Changing a minibinder against a Bacteroidota lipocalin-like protein

The target is a lipocalin-like domain-containing protein from Bacteroidota, and the sequence used may be a single domain of it.

Target sequence: MKKFLLTALIVFASTAGYAQKIDVDKDSGLITVDGRSYAKLIKENAPGQLGINKNFTITNLAGDELLYFVFTQEPERNRMGYETGKILTYYTLNFINSGGTGRRNGTMRAGGAAKLVAKNKLIVDGQIDPAAEKKFLLKYRNR

The site combines strand residues, including Phe71, Gln73, Ile87 and Thr89, with loops that carry Gly48 to Asn53, Glu83 to Lys86 and Gly106 to Arg109. The binder is a 65-residue helical miniprotein that meets this surface mostly through helix 2, with additional contacts from helix 1.

Starting binder: SREEEEILEEFLRRVAGHIRRSYEELERAGNPSDEEIEEGVYFLLSDLIFEYNRYARDLEEARRR

Folding the sequences together gives this model.
């Protein structure tokens, strides 16, 4: 960046930097990476959750659905098969075109879902990158 | 019925367990931030909703018998 753009640099520094800045627009669901349009996120109430937990759908900019984040819970069981009393809370990730499935433990908001997708570079040219998906699923196994 | 009463008692026991575990986790954190408290509440609410949905299912099944 050039020195005479110092005022413009200050403004752009709020939206761009040397570290990746990932944002989700609350109204449109547009995911931006360093101010550039990357993908879209649709947020919907998870069934039976009284509006507390959400499911997310990730689309490309054309609106093609690529990945589901599904709020998922199950009782924790020990090796004997008995419930421990804890509930396992996680997101099941469903890659729509490949049928690949993953798991990310804990609760998640739209910003977290967007960061997971963008940081792992799952979308390239409007499609899930198969090599990125394979690497991602090794880390986020559904087991 | 007795079966329905047992289903309710099990539900209340599970809910009490979730509340106790949530409380212990917050105590262990010491001085949790507002964000940490909100996340803990989010987990607790998620667990309580899970238990209620299980309770409602078990109750419906017991009434069909």
């Amino acid at each position: 960046m050039k020195k005479f753009l110092l005022t413009a640099l200050i403004v752009f520094a709020s939206t761009a930097g040397y570290a990746q800045k990932i944002d989700v627009d609350k109204d449109s669901g547009l995911i931006t990476v360093d101010g550039r349009s990357y993908a879209k996120l649709i947020k919907e109430n998870a069934p039976g959750q009284l509006g507390i937990n959400k499911n997310f759908t990730i689309t490309n900019l054309a609106g093609d659905e690529l990945l589901y984040f599904v709020f998922t819970q199950e009782p924790e069981r020990n090796r004997m098969g008995y419930e421990t009393g804890k509930i396992l809370t996680y997101y099941t990730l469903n890659f729509i075109n490949s049928g690949g499935t993953g798991r990310r433990n804990g609760t998640m908001r739209a910003g977290g879902a967007a960061k997971l997708v963008a940081k792992n570079k799952l979308i390239v040219d409007g499609q899930i990158d198969p090599a990125a998906e394979k690497k991602f699923l090794l880390k986020y196994r559904n087991r | 019925s007795r079966e329905e009463e047992e289903i309710l008692e099990e539900f209340l026991r599970r809910v009490a367990g979730h509340i106790r575990r949530s409380y212990e986790e917050l105590e262990r954190a010491g001085n949790p931030s507002d964000e940490e408290i909100e996340e803990g509440v989010y987990f607790l609410l998620s667990d309580l909703i899970f238990e209620y949905n299980r309770y409602a299912r078990d109750l419906e099944e017991a009434r069909r018998r």

All structures and binding effects described here are inferred by computation, and none is measured. Every change is made in the binder, on the best design so far, and is carried forward only where stated.

Step 1. The complex with a binder bearing Arg14Tyr, His18Val and Ile49Asn is predicted to be far looser than with the starting design. Originally, Arg14 grazes target Glu83, His18 rests on target Ile87, and Ile49 lies against target Gln49, Leu50 and Ile52. The variant has no reliable bound structure. A polar asparagine seems a poor partner for leucine and isoleucine, but any of the three changes could be responsible.

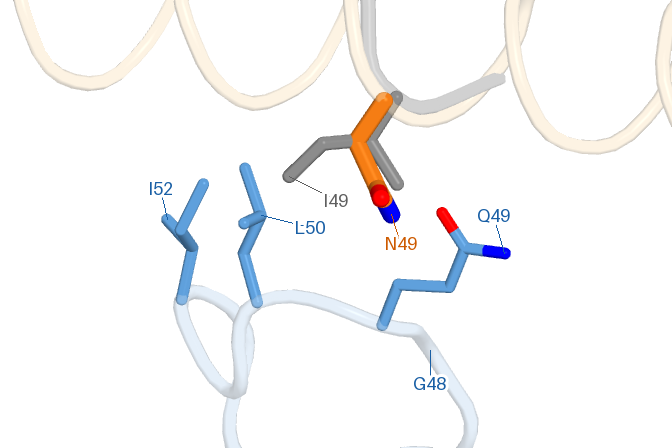
Ile49Asn is shown with target Gly48, Gln49, Leu50 and Ile52; in close-ups, the old side chain is gray, the new one orange and the target's residues blue. Here and below, any dashes link polar atoms that lie close in one sampled model; the discussion ignores those that don't recur across predictions.

Step 2. With the starting design as the baseline, Phe50Tyr leaves predicted affinity about where it is. Phe50, on helix 2, lies across target Gln73, Glu74, Pro75 and Ile87. Tyrosine keeps Gln73 and Ile87, which suggests that the ring does the useful work and the added hydroxyl offers no net gain.

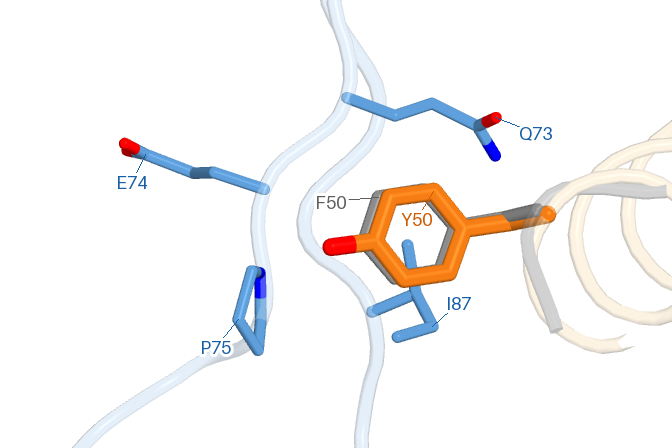
Phe50Tyr is shown with target Gln73, Glu74, Pro75 and Ile87.

Step 3. For Glu38Ala, the computed verdict on binding is neutral. Glu38, on helix 2, forms a salt bridge with target Arg109, while alanine makes no lasting contact. The bridge appears dispensable, perhaps because water competes well for both charges.

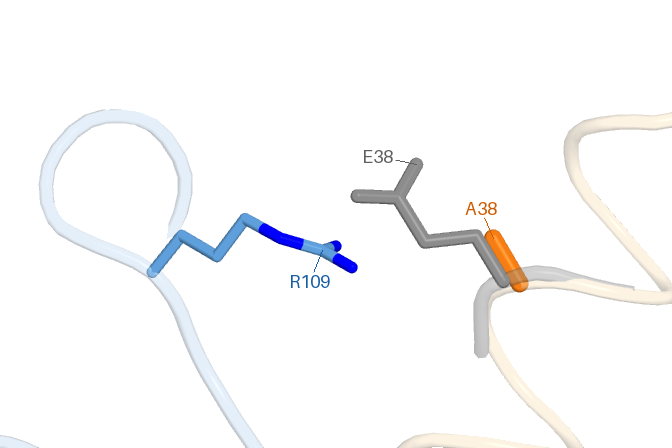
Glu38Ala is shown with target Arg109.

Step 4. With Arg14Lys applied, modelled binding is maintained. Arg14, on helix 1, only brushes target Glu83, whereas lysine forms a salt bridge with it. The positive charge is conserved, and the closer pairing seems to add little.

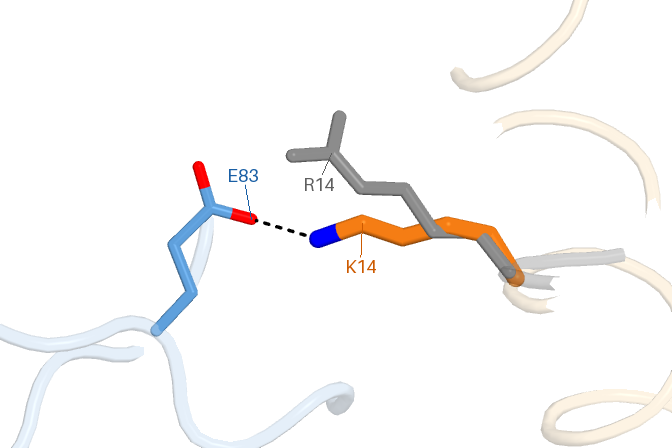
Arg14Lys is shown with target Glu83.

Step 5. For Leu45Met, predicted binding is steady. Leu45, on helix 2, touches target Ile52, and the more flexible methionine finds no stable partner. Binder Tyr42 and Ile49 also cover Ile52 in the starting design, which may make this contact redundant.

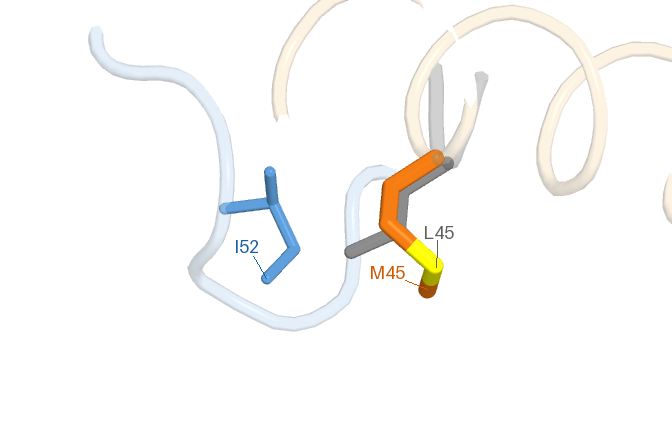
Leu45Met is shown with target Ile52.

Step 6. The complex bearing Glu38Val is predicted to be about as tight as the starting one. Like alanine, valine gives up the salt bridge to target Arg109 and puts no steady contact in its place. Both results suggest that position 38 contributes little.

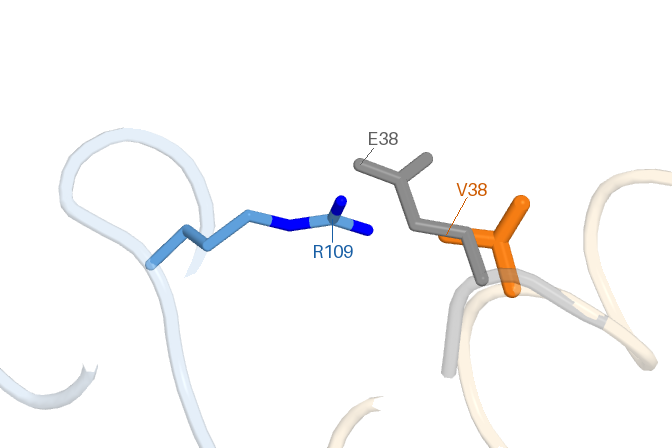
Glu38Val is shown with target Arg109.

Step 7. Against the starting design, Tyr42Leu, Phe43Ile and Glu51Phe together lower predicted affinity sharply. All three are on helix 2. Leu42 keeps target Thr107 but loses Ile52. Phe43 covers target Thr89, Gly106 and Thr107, whereas Ile43 only skims Thr107. Phe51 does settle on target Ile87, which glutamate hardly reaches, but binder His18 loses that residue, and Ser46 loses its backbone hydrogen bond to target Gln73. Shrinking both aromatic side chains may leave the surface around Thr107 poorly filled, though no change is isolated.

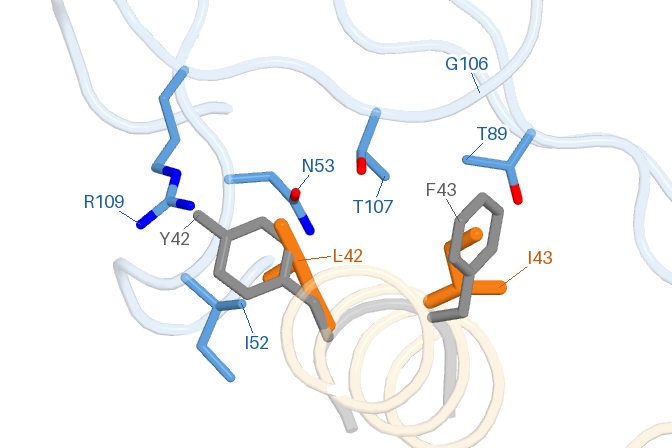
Tyr42Leu and Phe43Ile are shown with target Ile52, Asn53, Thr89, Gly106, Thr107 and Arg109.

Step 8. For Tyr42Trp, the computed verdict is favorable, and the change is carried forward. Tyrosine touches target Ile52 and Thr107. Tryptophan lies along target Thr107, Met108 and Arg109 and forms a hydrogen bond with target Asn53. Its larger ring system probably covers this loop more fully, and suits the long arginine side chain. Binder Glu38 loses its bridge to Arg109, a loss that earlier steps suggest is cheap.

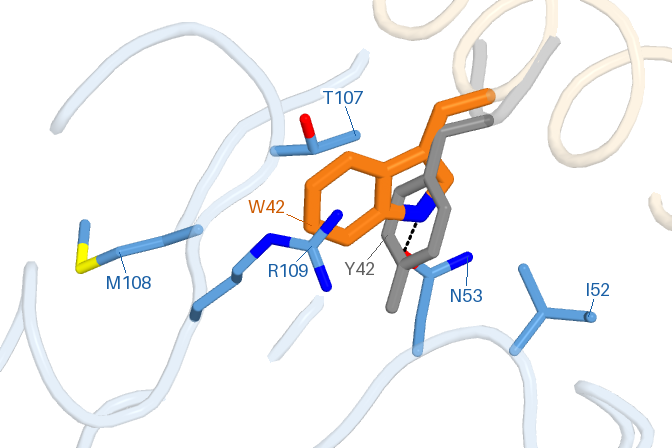
Tyr42Trp is shown with target Ile52, Asn53, Thr107, Met108 and Arg109.

Step 9. With Arg21Trp applied to the Trp42 design, predicted binding is reduced. Arg21, on helix 1, donates a hydrogen bond to the backbone of target Gly85 and leans on Gly85 and Lys86. Tryptophan retains only the Lys86 contact. An exposed loop backbone seems better served by a long, flexible donor than by a rigid ring.

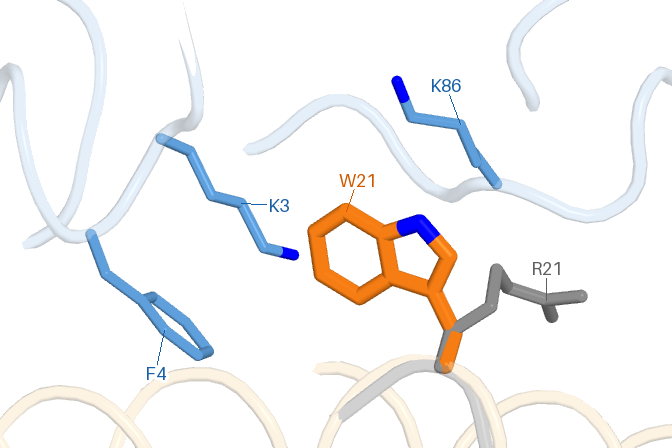
Arg21Trp is shown with target Lys3, Phe4 and Lys86, with the old binder laid onto the new pose.

Step 10. For Phe50Tyr, now on the Trp42 design, modelled binding is steady. Tyrosine holds target Gln73, Pro75 and Ile87 and lets go of Glu74. As in step 2, either six-membered ring appears to serve.

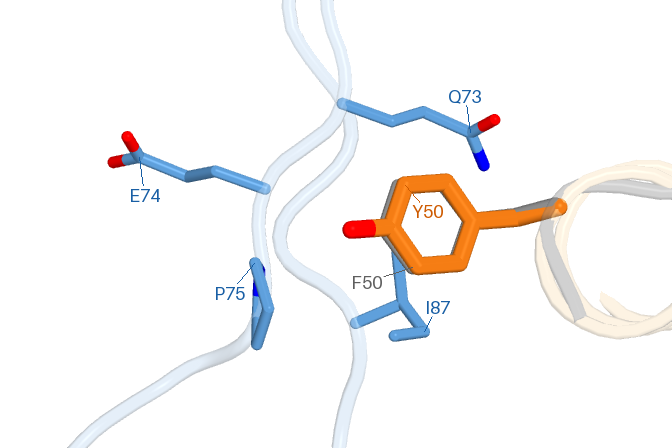
Phe50Tyr is shown with target Gln73, Glu74, Pro75 and Ile87, with the old binder laid onto the new pose.

Step 11. The complex bearing Tyr23Ala, Phe43Leu and Tyr55Phe is predicted to be tighter than with the best design so far, and all three changes are carried forward. Positions 23 and 55 have no steady target contact before or after. At position 43, leucine keeps target Thr89 and trades Gly106 for Thr107. Binder Glu39 gains packing and hydrogen bonding with Thr107. Trp42 picks up target Ile52 while releasing Asn53 and Met108, and Ile49 leaves target Leu50. Leucine may let helix 2 sit more snugly on the Thr107 loop, but the other changes could act through the binder's fold, so the credit stays with the set.

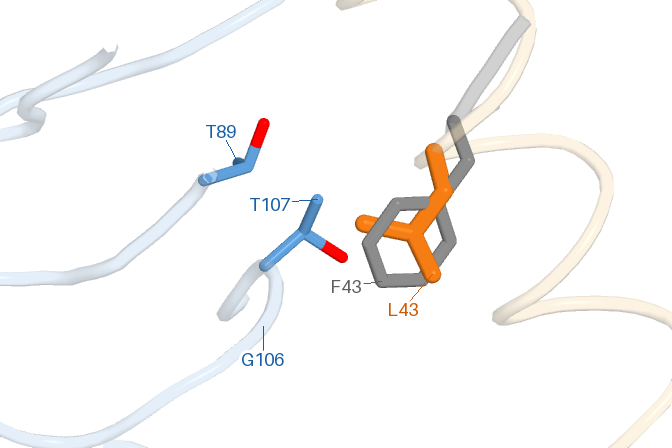
Phe43Leu is shown with target Thr89, Gly106 and Thr107.

Step 12. Relative to the step 11 design, His18Leu greatly lowers predicted affinity. Histidine rests on target Ile87, while leucine only grazes Ile87 and Gly85. Binder Glu39 and Leu43 also stop packing against target Thr107, and new polar contacts from Arg14, Arg21 and Trp42 do not compensate. The flat ring may help seat the whole binder in a way that a branched hydrophobic side chain cannot.

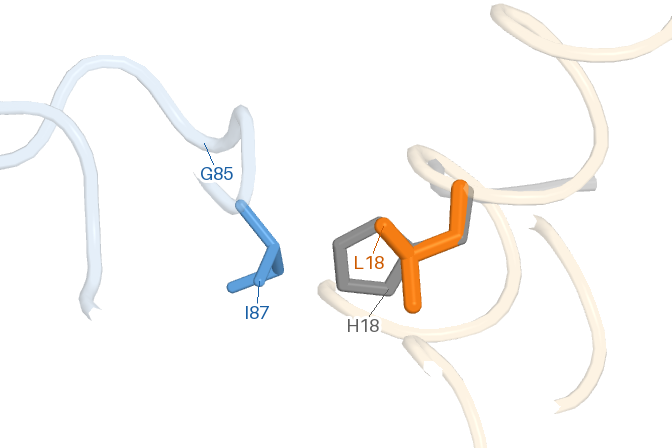
His18Leu is shown with target Gly85 and Ile87.

Step 13. For Glu39Met, the computed verdict is unfavorable. Glu39, on helix 2, packs against target Thr107, hydrogen-bonds to its backbone and side chain, and forms a salt bridge with target Arg109. Methionine has similar reach but no charge, and merely brushes Thr107. Unlike Glu38, this glutamate seems to matter, probably because it combines charge pairing with a direct hold on the loop.

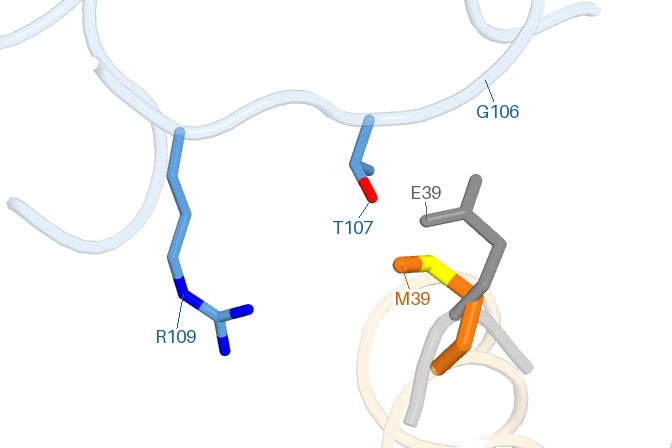
Glu39Met is shown with target Gly106, Thr107 and Arg109.

Step 14. With Leu43Phe, Ser46Thr and Ile49Val applied, modelled binding is strongly reduced. Phe43 keeps target Thr107 but loses Thr89. Thr46 preserves serine's hydrogen bond to target Asn53 and touches Phe71, but lacks the backbone bond to Gln73. The shorter Val49 keeps target Gln49 and loses Ile52. Binder Glu39 also releases Thr107. The helix may be displaced, although the cause cannot be assigned to one change.

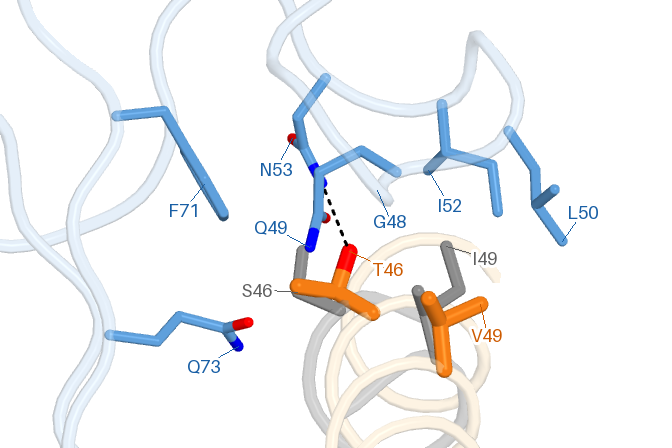
Ser46Thr and Ile49Val are shown with target Gly48, Gln49, Leu50, Ile52, Asn53, Phe71 and Gln73.

Step 15. For Arg54Asn, predicted binding is much lower. Arg54, on helix 2, forms a salt bridge with target Glu83, and the variant yields no trustworthy bound arrangement. Asparagine is shorter and uncharged, so losing this bridge is a plausible cause. Helix stability could also suffer, since asparagine favors helices less than arginine does.

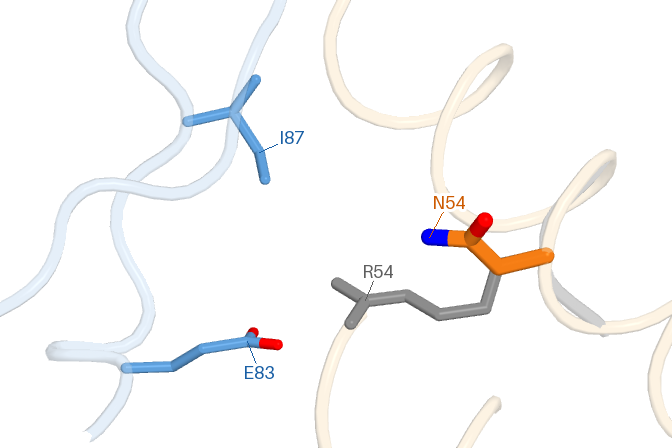
Arg54Asn is shown with target Glu83 and Ile87, with the variant laid onto the earlier design's pose.

Step 16. The complex bearing Arg14Lys, Trp42Ser and Phe50Tyr is predicted to be far looser than with the best design so far. Lys14 again pairs with target Glu83, and Tyr50 keeps target Gln73 and Ile87 while losing Pro75. Ser42 touches only target Thr107, where tryptophan also spans Ile52 and Arg109. Arg14Lys and Phe50Tyr are each neutral on earlier designs, so the loss of the large ring is the leading suspect, though it is not tested alone.

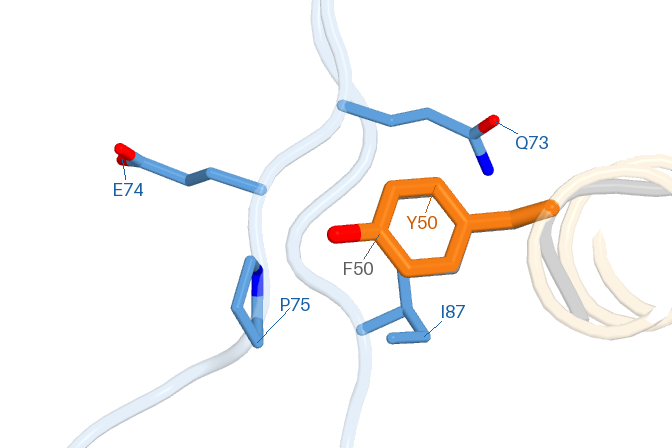
Phe50Tyr is shown with target Gln73, Glu74, Pro75 and Ile87.

Step 17. Compared with the best design so far, Glu39Met, Leu43Phe and Phe50Ile lower computed affinity steeply. They replace side chains that engage target Thr107 and Arg109, Thr89, and the patch around Ile87, and no dependable complex emerges. Glu39Met alone carries a smaller predicted cost, so the other changes probably add to it.

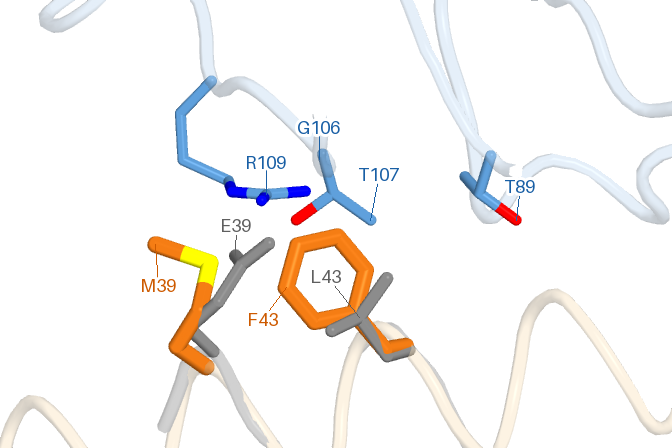
Glu39Met and Leu43Phe are shown with target Thr89, Gly106, Thr107 and Arg109, with the variant laid onto the earlier design's pose.

Step 18. For Glu39Gln, Ile49Met and Phe50His, the computed verdict is strongly unfavorable. Gln39 keeps a hydrogen bond to target Thr107 but loses the backbone bond and the bridge to Arg109. Met49 keeps target Ile52 and exchanges Gln49 for Leu50. His50 touches target Ile87 but no longer Gln73 or Pro75. Salt bridges gained by binder Arg14 and Glu38 do not make up the difference. The missing charge and the smaller, more polar ring may both contribute.

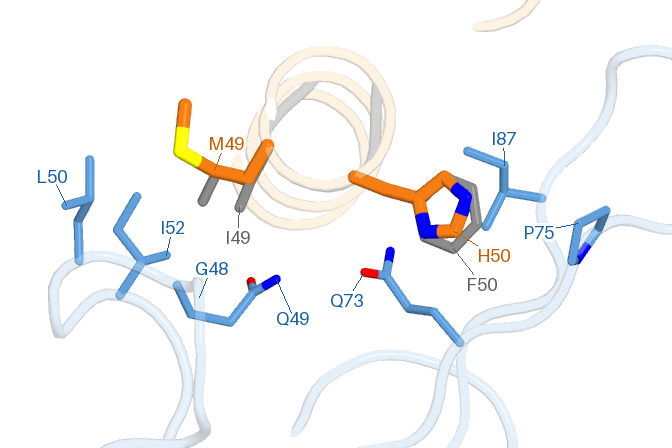
Ile49Met and Phe50His are shown with target Gly48, Gln49, Leu50, Ile52, Gln73, Pro75 and Ile87.

The best design overall comes from step 11 and carries Tyr23Ala, Tyr42Trp, Phe43Leu and Tyr55Phe. It is predicted to bind far better than the starting design, and its interface is modelled with confidence.

Final binder: SREEEEILEEFLRRVAGHIRRSAEELERAGNPSDEEIEEGVWLLLSDLIFEYNRFARDLEEARRR

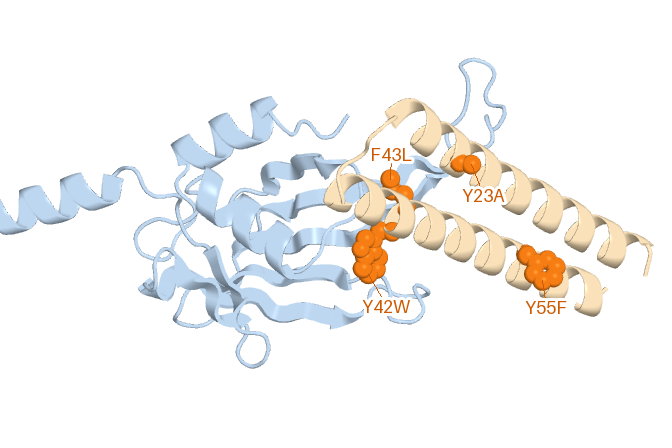
The whole final complex is shown with the target pale blue, the binder pale orange and the side chains that differ from the start as orange spheres.

Against this target, the predictions favor a helix that holds the Thr107 loop with both bulk and charge: tryptophan at binder position 42, across target Ile52, Thr107 and Arg109, and glutamate at 39, bonding to Thr107 and Arg109. Around target Ile87 and the preceding loop, they favor histidine at 18, arginine at 21 for the Gly85 backbone, phenylalanine or tyrosine at 50, and arginine at 54 opposite Glu83. Leucine at 43, the small polar serine at 46 and the hydrophobic isoleucine at 49 complete the favored face, though the evidence for these comes only from combined changes.

Positions 14, 38 and 45 tolerate the single changes tried, and an extra salt bridge does not by itself promise a predicted gain. The predictions argue against removing the charge at 39 or 54, placing leucine at 18 or tryptophan at 21 and, less directly, shrinking the aromatic side chains at 42 and 50.